Q: The target is a bacterial DUF952 domain-containing protein: MLIFKIFLPDQWKVFTKDGRTRGAPVDISDGYIHFSKASQLMETMSKHFSDYEDLVLAACKTEKFSTDLKWEPSRRGQDFPHLYRELLIADIEWHTNIKKKNGHYSLPEGINEII

The starting binder is a nanobody, numbered sequentially along its chain: AVQLQASGGGFVQPGGSLRLSCAASGFTTSGGALGWFRQAPGKEREFVSAIVWSSGRTYYADSVKGRFTISRDNSKNTVYLQMNSLRAEDTATYYCARIRGIDSESARDLANVNVWGQGTQVTVSS

Predicted starting complex, target first:
Amino acid sequence: MLIFKIFLPDQWKVFTKDGRTRGAPVDISDGYIHFSKASQLMETMSKHFSDYEDLVLAACKTEKFSTDLKWEPSRRGQDFPHLYRELLIADIEWHTNIKKKNGHYSLPEGINEII
Amino acid sequence: AVQLQASGGGFVQPGGSLRLSCAASGFTTSGGALGWFRQAPGKEREFVSAIVWSSGRTYYADSVKGRFTISRDNSKNTVYLQMNSLRAEDTATYYCARIRGIDSESARDLANVNVWGQGTQVTVSS
């Protein structure tokens, strides 16, 4: 199963340079890295990233995280994947640039089918 | 671990054709892109072509558009590069690569290659 992290471009640069990250400031504050499953991406982007023109979408396999990944209730009682360790560049299965077009973000073709 | 085995290089006259193959082992269909880079003597390694494994989306360097075609065979975990209308400037060692970046810009970036195959030589000379 794939889960997804959204990065700001500058956050992605720092991550690839360091080879690891504890996440965005909110992740550090909360004590875990926030991920989304494919069905949660569009709402997450519209709610938290609407002011940005460019994002980086990174995909990870849940199997790489084992017991460090927990599914916990968040927005409207839905379970969201939370990572209780640093994210490593080796954890990234793939990544893509996402650009806002006509006020909307485009996800990769078949993102729900890449599982 | 992903391992890549390239083959199909050789000697051909200008205007000729070759087909390169890259067999992947340990690769999964969710695993990003596979592609080709090339390096001529004294030059830097440069992007040639890539295919996103899940979607089948393809990318080409401008210098090879219309002459080279990348394709995949999912049943064999193999990527092919059909090279037509070969020119002397296509002479290089061709390397198969596994690439983490899957958009047009990211798939071309050497920094996003995490596995390299061994090279196969292509020589185009009259």

A: All structures and binding outcomes here are computed predictions, not laboratory measurements.

Q: The first mutant carries T28R, G32F and D103Y. Binder T28 hydrogen-bonds to target K61, and G32 grazes target E93 and W94. Binder D103 rests against target T96 and N97, hydrogen-bonding to the latter's backbone and side chain. Is the prediction gain, loss or no change?

A: A large loss, so the starting design remains the incumbent. No reliable bound arrangement emerges. Tyrosine may fit poorly where the compact aspartate accepts hydrogen bonds, but any of the substitutions could be responsible.

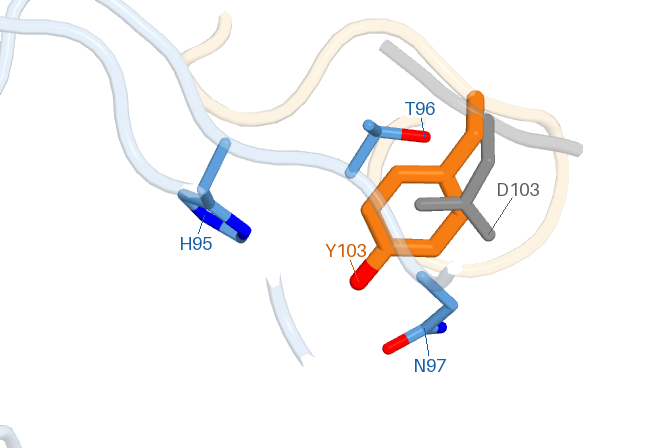
D103Y is overlaid on the earlier pose, with the old side chain gray, the new one orange, and target H95, T96 and N97 blue. These views use one predicted model apiece and draw its polar contacts as dashes; the description keeps to bonds found in a majority of the models.

Q: S30K changes a serine that hydrogen-bonds to target K61, and D103L replaces the partner of target N97. True or false: the pair would cost the binder some predicted binding.

A: True, a great deal, and the mutant cannot be placed with confidence. Leucine's side chain cannot hydrogen-bond, and a lysine near target K61 could be repelled.

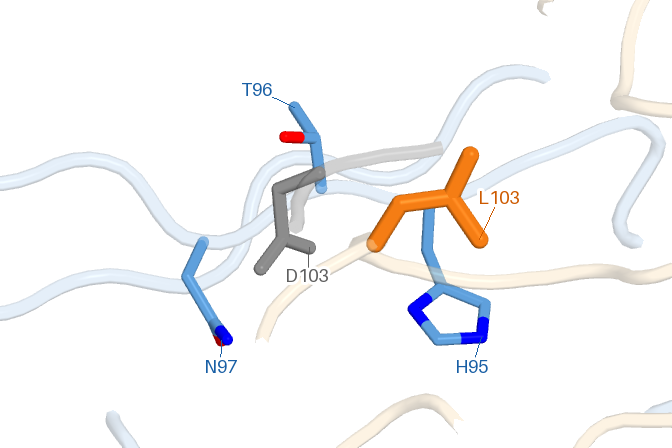
D103L is overlaid on the earlier pose beside target H95, T96 and N97.

Q: Take G31H, R98W and G101L. Binder G31 and G101 brush target E93 and H95, respectively, while R98 forms a salt bridge with target E93 and hydrogen-bonds to its backbone. Which is predicted to bind more tightly, mutant or incumbent?

A: The incumbent, by far. The mutant has no dependable pose. Tryptophan gives up the charge pairing, and the glycine sites may lack room for large side chains.

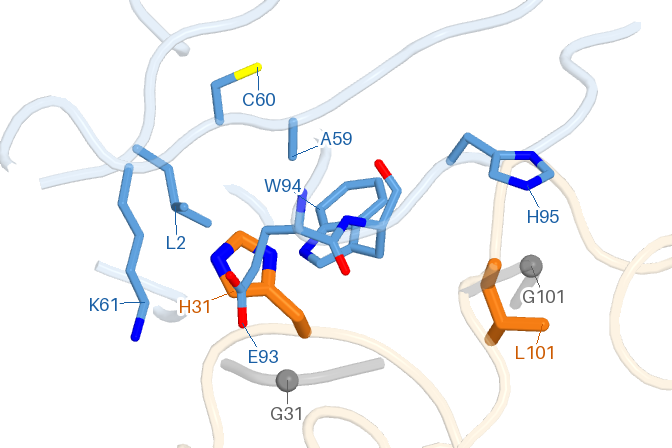
G31H and G101L are overlaid on the earlier pose near target K61, E93, W94 and H95.

Q: Is there any binding benefit from S30D with R98G, which replace the partners of target K61 and E93?

A: None. They are a severe predicted liability, and the complex is left uncertain. Aspartate could in principle pair with target K61, but glycine cannot keep the salt bridge to target E93, which may matter more.

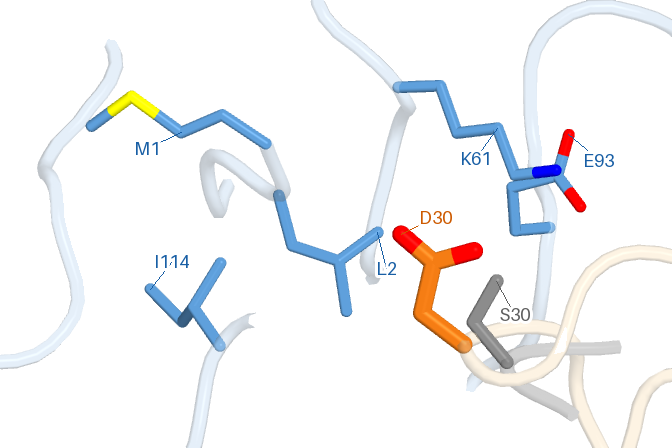
S30D is shown near target L2, K61, E93 and I114.

Q: T29S alters a CDR1 residue with no consistent target contact. Is this mutant worth synthesizing if my goal is tighter binding?

A: Yes, likely: predicted binding improves, and it becomes the incumbent. Serine makes no consistent contact either, so the contacts do not explain the gain.

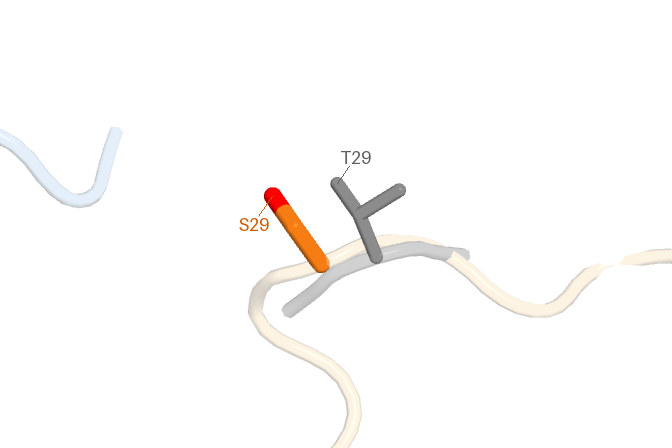
T29S is shown with no target residue close enough to draw.

Q: Next come S54Y and R100Y. In the incumbent, S54 has no lasting target contact. Binder R100 lies against target I89, I92 and H95, sharing a backbone hydrogen bond with that histidine. Gain, loss or no change?

A: A large predicted gain, and both substitutions carry forward. Y54 nestles against target W94, G110 and I114 and hydrogen-bonds to the backbone of target E109. Y100 keeps the arginine's contacts and adds target W12 and W94, while binder N112 gains a hydrogen bond to target H95. The rings probably bury more hydrophobic surface, though this mutant cannot apportion the credit.

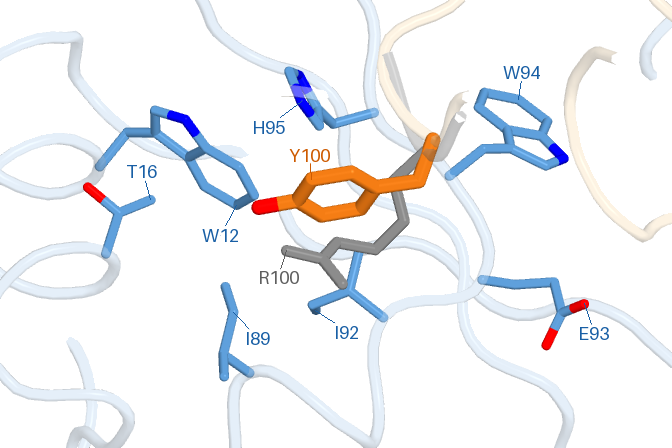
R100Y is shown among target W12, I89, I92, W94 and H95.

Q: Y100A removes the ring lying against target W12, I89, I92, W94 and H95, and G101L enlarges a glycine that skims target H95. True or false: this would weaken predicted binding.

A: True, sharply, with no convincing pose. Alanine is probably too short to cover that patch, and leucine may disturb the loop's backbone pairing with the target strand.

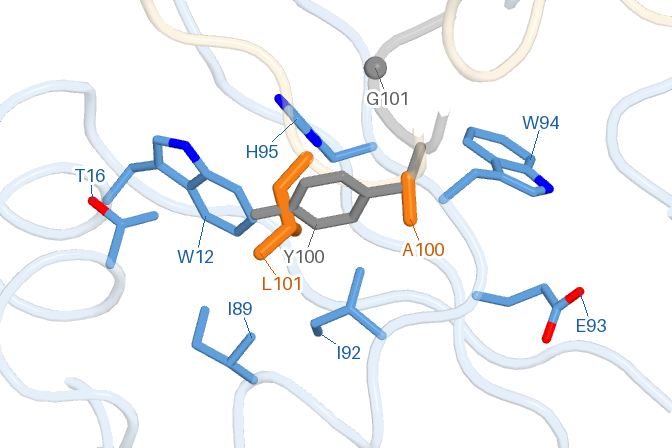
Y100A and G101L are shown near target W12, I89, I92, W94 and H95.

Q: Y100R alone restores arginine at that same patch. Compared with the incumbent, which binds more tightly?

A: The incumbent is predicted to. R100 retains target I89, I92, W94 and H95, including the backbone bond, but no longer reaches target W12. That extra packing may explain tyrosine's advantage in this background.

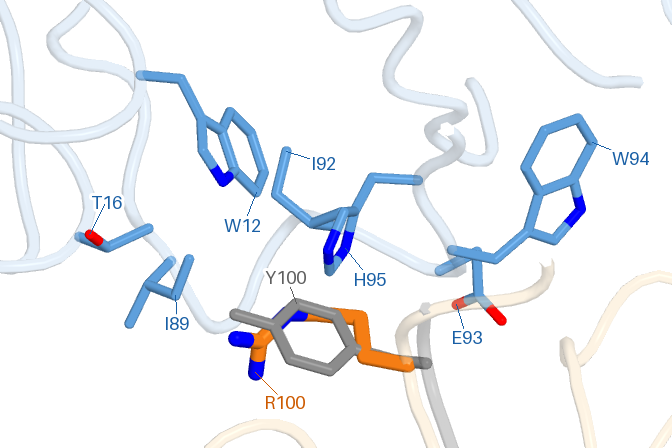
Y100R is shown among target W12, I89, I92, W94 and H95.

Q: T28E changes the partner of target K61, Y54M replaces the ring on target W94, G110 and I114, and D103H changes the partner of target N97. Any binding benefit?

A: None. Predicted binding falls steeply, and no trustworthy pose remains. Losing either the flat ring or the aspartate's hydrogen bonds could contribute, and the effect of T28E cannot be separated out.

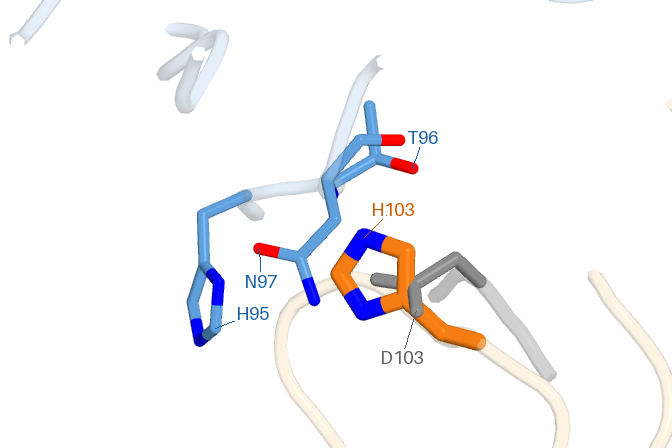
D103H is overlaid on the earlier pose beside target H95, T96 and N97.

Q: Consider G31H, Y100S and S106K. Binder G31 lightly touches target E93 and W94, Y100 covers the patch around target I92, and S106 hydrogen-bonds to target N97. Is this worth making for tighter binding?

A: No, it is expected to bind far worse, and its placement is unresolved. A small polar serine probably leaves the hydrophobic patch uncovered, while the two larger residues may crowd the interface.

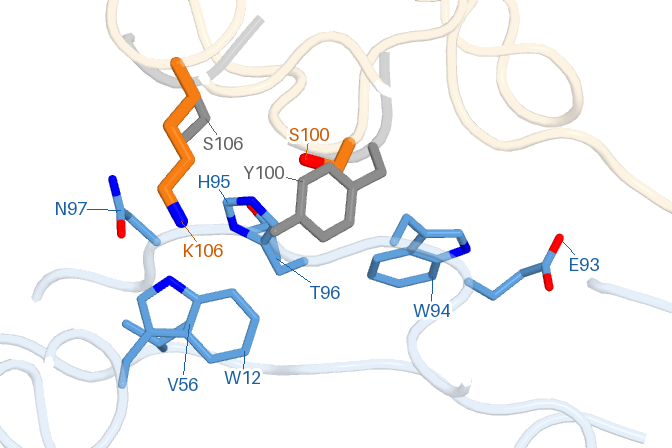
Y100S and S106K are overlaid on the earlier pose near target W12, W94, H95 and N97.

Q: Another mutant combines S30R, Y54S and Y100V. Binder S30 now sits against target L2, with its backbone hydrogen-bonded to target W94, which both tyrosines also touch. Gain, loss or no change?

A: A large predicted loss. R30 holds no stable contact, S54 only grazes target E113, and V100 keeps just target H95. New hydrogen bonds from binder S29 to target E93 and binder D103 to target T96 apparently cannot make up for the lost packing.

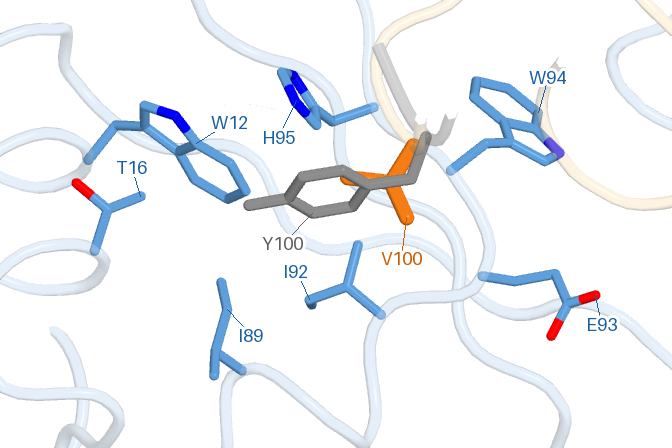
Y100V is shown near target W12, I89, I92, W94 and H95.

Q: S30P alters the serine at target L2 and W94, S55E alters one just brushing target E109, and Y100V replaces the ring by target I92. True or false: these would cost binding.

A: True, predicted binding drops heavily, without a credible pose. Proline restricts the backbone, glutamate may repel target E109, and valine probably lacks tyrosine's reach.

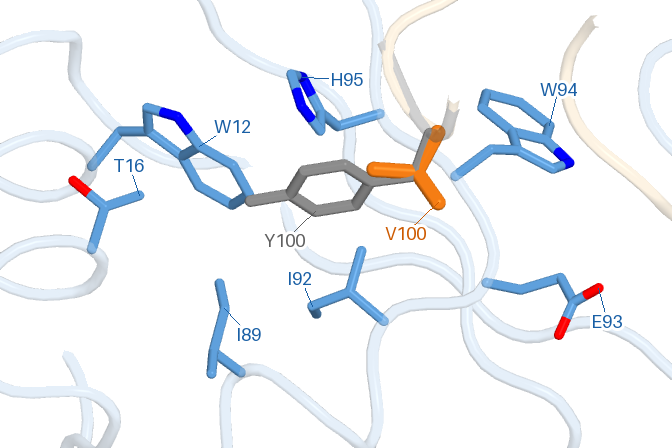
Y100V is shown with target W12, I89, I92, W94 and H95.

Q: D103H by itself replaces the aspartate that rests on target T96 and hydrogen-bonds to target N97. Which binds more tightly, this mutant or the incumbent?

A: The incumbent, by a wide predicted margin. This substitution alone is enough to leave the binding mode uncertain. The site probably needs the carboxylate's compact arrangement of hydrogen-bond acceptors, which histidine cannot reproduce.

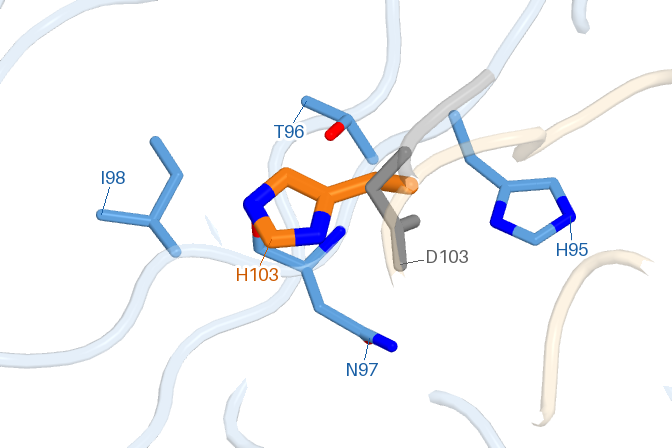
D103H is overlaid on the earlier pose beside target H95, T96, N97 and I98.

Q: What about S30A, G32P and D103S? Binder S30 contacts target L2 and W94, G32 skims target W94, and D103 holds target N97. Any binding benefit?

A: None. They are a major predicted liability, with no well-defined complex. Serine may be an inadequate stand-in for the carboxylate despite being small and polar, though proline could also distort CDR1.

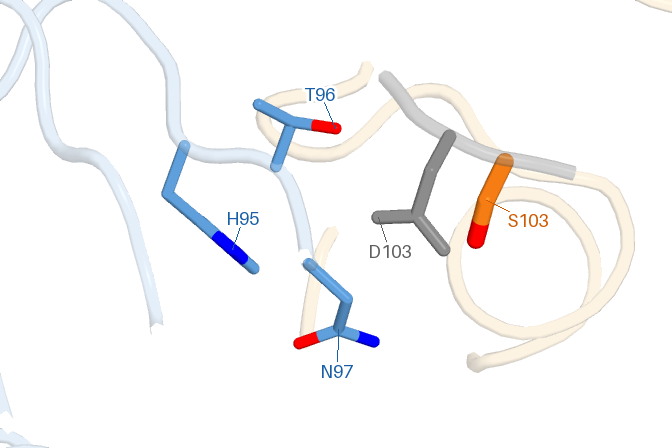
D103S is overlaid on the earlier pose beside target H95, T96 and N97.

Q: G31A enlarges the glycine beside target E93 and W94, while Y54T and Y100K replace the rings on target I114 and I92, respectively. Is this worth synthesizing for tighter binding?

A: No, its predicted binding is far weaker. A31 keeps glycine's glancing contacts, but T54 has no stable contact. K100 keeps the backbone bond to target H95, touches target E93 and hydrogen-bonds to the backbone of target I92, yet loses the hydrophobic packing. Binder D103 gains a hydrogen bond to target T96, while S106 loses its bond to target N97. The missing rings seem the likeliest cause.

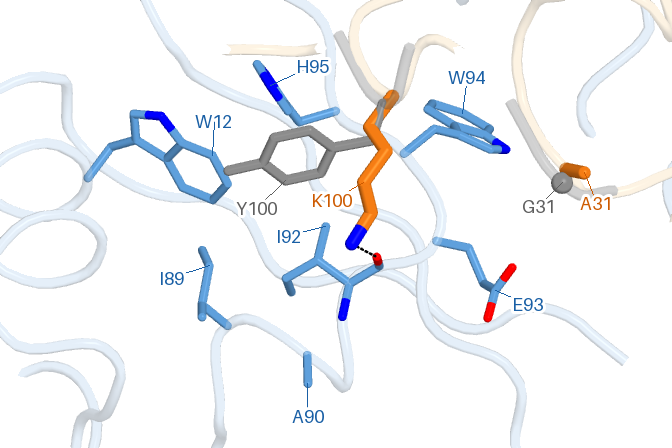
Y100K and G31A are shown near target I89, I92, E93, W94 and H95.

Q: Now take Y54F, Y100R and S104E. Binder Y54 lies on target W94, G110 and I114 and bonds to the backbone of target E109. Y100 covers the patch that includes target W12, and binder S104 has no consistent contact. Gain, loss or no change?

A: A predicted gain, making this the incumbent. F54 loses the hydrogen bond but keeps the packing and adds target I111. R100 gives up target W12, and E104 makes no stable contact. Binder S30 and S55 now rest against target I114 and E109, respectively. Since Y100R alone is unfavorable, the gain presumably comes from Y54F, S104E or the combination. Phenylalanine may better suit its nonpolar surroundings.

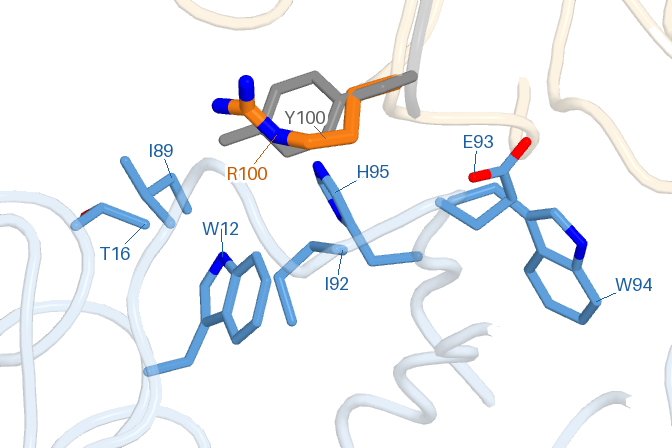
Y100R is shown among target W12, I89, I92, W94 and H95.

Q: In a mutant with S30R, F54S and R100Y, the old serine touches target L2, W94 and I114, the phenylalanine target W94, G110, I111 and I114, and the arginine target I89, I92, W94 and H95. True or false: the changes would cost predicted binding.

A: True, much of it. R30 and S54 merely brush target E93 and I114, respectively. Y100 keeps its backbone bond but rests only on target I89 and H95. Binder S29 picks up target K61 and E93, and E105 hydrogen-bonds to target N97, while T28 and S55 lose their contacts with target K61 and E109. Tyrosine at 100 apparently cannot offset the packing lost at 30 and 54.

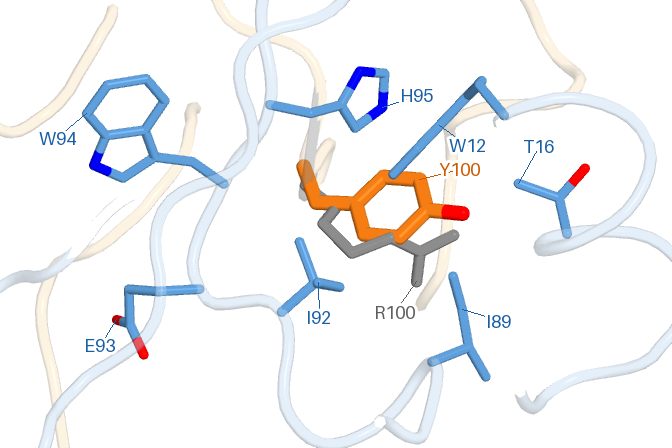
R100Y is shown near target W12, I89, I92, W94 and H95.

Q: Which design comes out best overall?

A: The one with T29S, S54F and S104E relative to the start, which it far exceeds in predicted binding. Its interface is modelled with confidence, and its sequence is: AVQLQASGGGFVQPGGSLRLSCAASGFTSSGGALGWFRQAPGKEREFVSAIVWFSGRTYYADSVKGRFTISRDNSKNTVYLQMNSLRAEDTATYYCARIRGIDEESARDLANVNVWGQGTQVTVSS

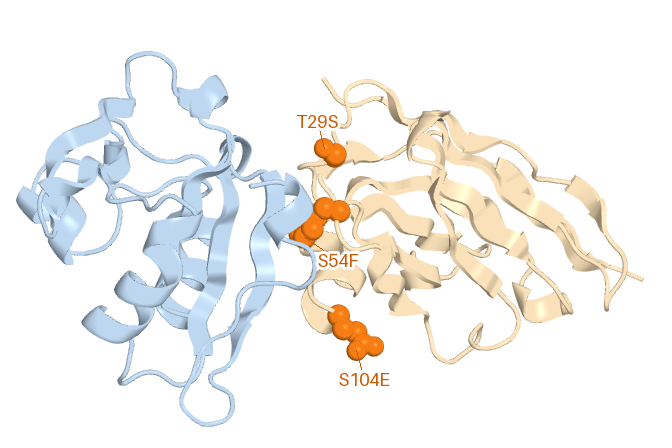
The final complex shows the target in pale blue and the binder in pale orange, with side chains that differ from the start as orange spheres.

Q: What does this target want from a binder?

A: The predictions favor a CDR3 lying along the target strand from E93 to N97, with binder residues 100 and 102 pairing backbone to backbone with target H95. Polar anchors flank that pairing: binder R98 offers a positive charge to target E93, and D103 a carboxylate to target N97. The evidence is firmer for D103, since R98 changes only alongside other residues.

They also favor an aromatic ring at binder position 54, against target W94 and the helix bearing I111 and I114. Binder position 100 suits tyrosine or arginine, both long side chains with flat ends that can cover target I89 and I92. Around this core, binder T28 hydrogen-bonds to target K61, R57 forms a salt bridge with target E109, and the small S30 fits against target L2 and I114. Binder S29 is favored for reasons the contacts do not show.

The predictions argue against replacing binder D103. More tentatively, because these substitutions come in combinations, they disfavor removing R98, losing the ring at 54, putting small residues or lysine at 100, and adding bulk or proline at binder positions 30 to 32, or bulk at 101.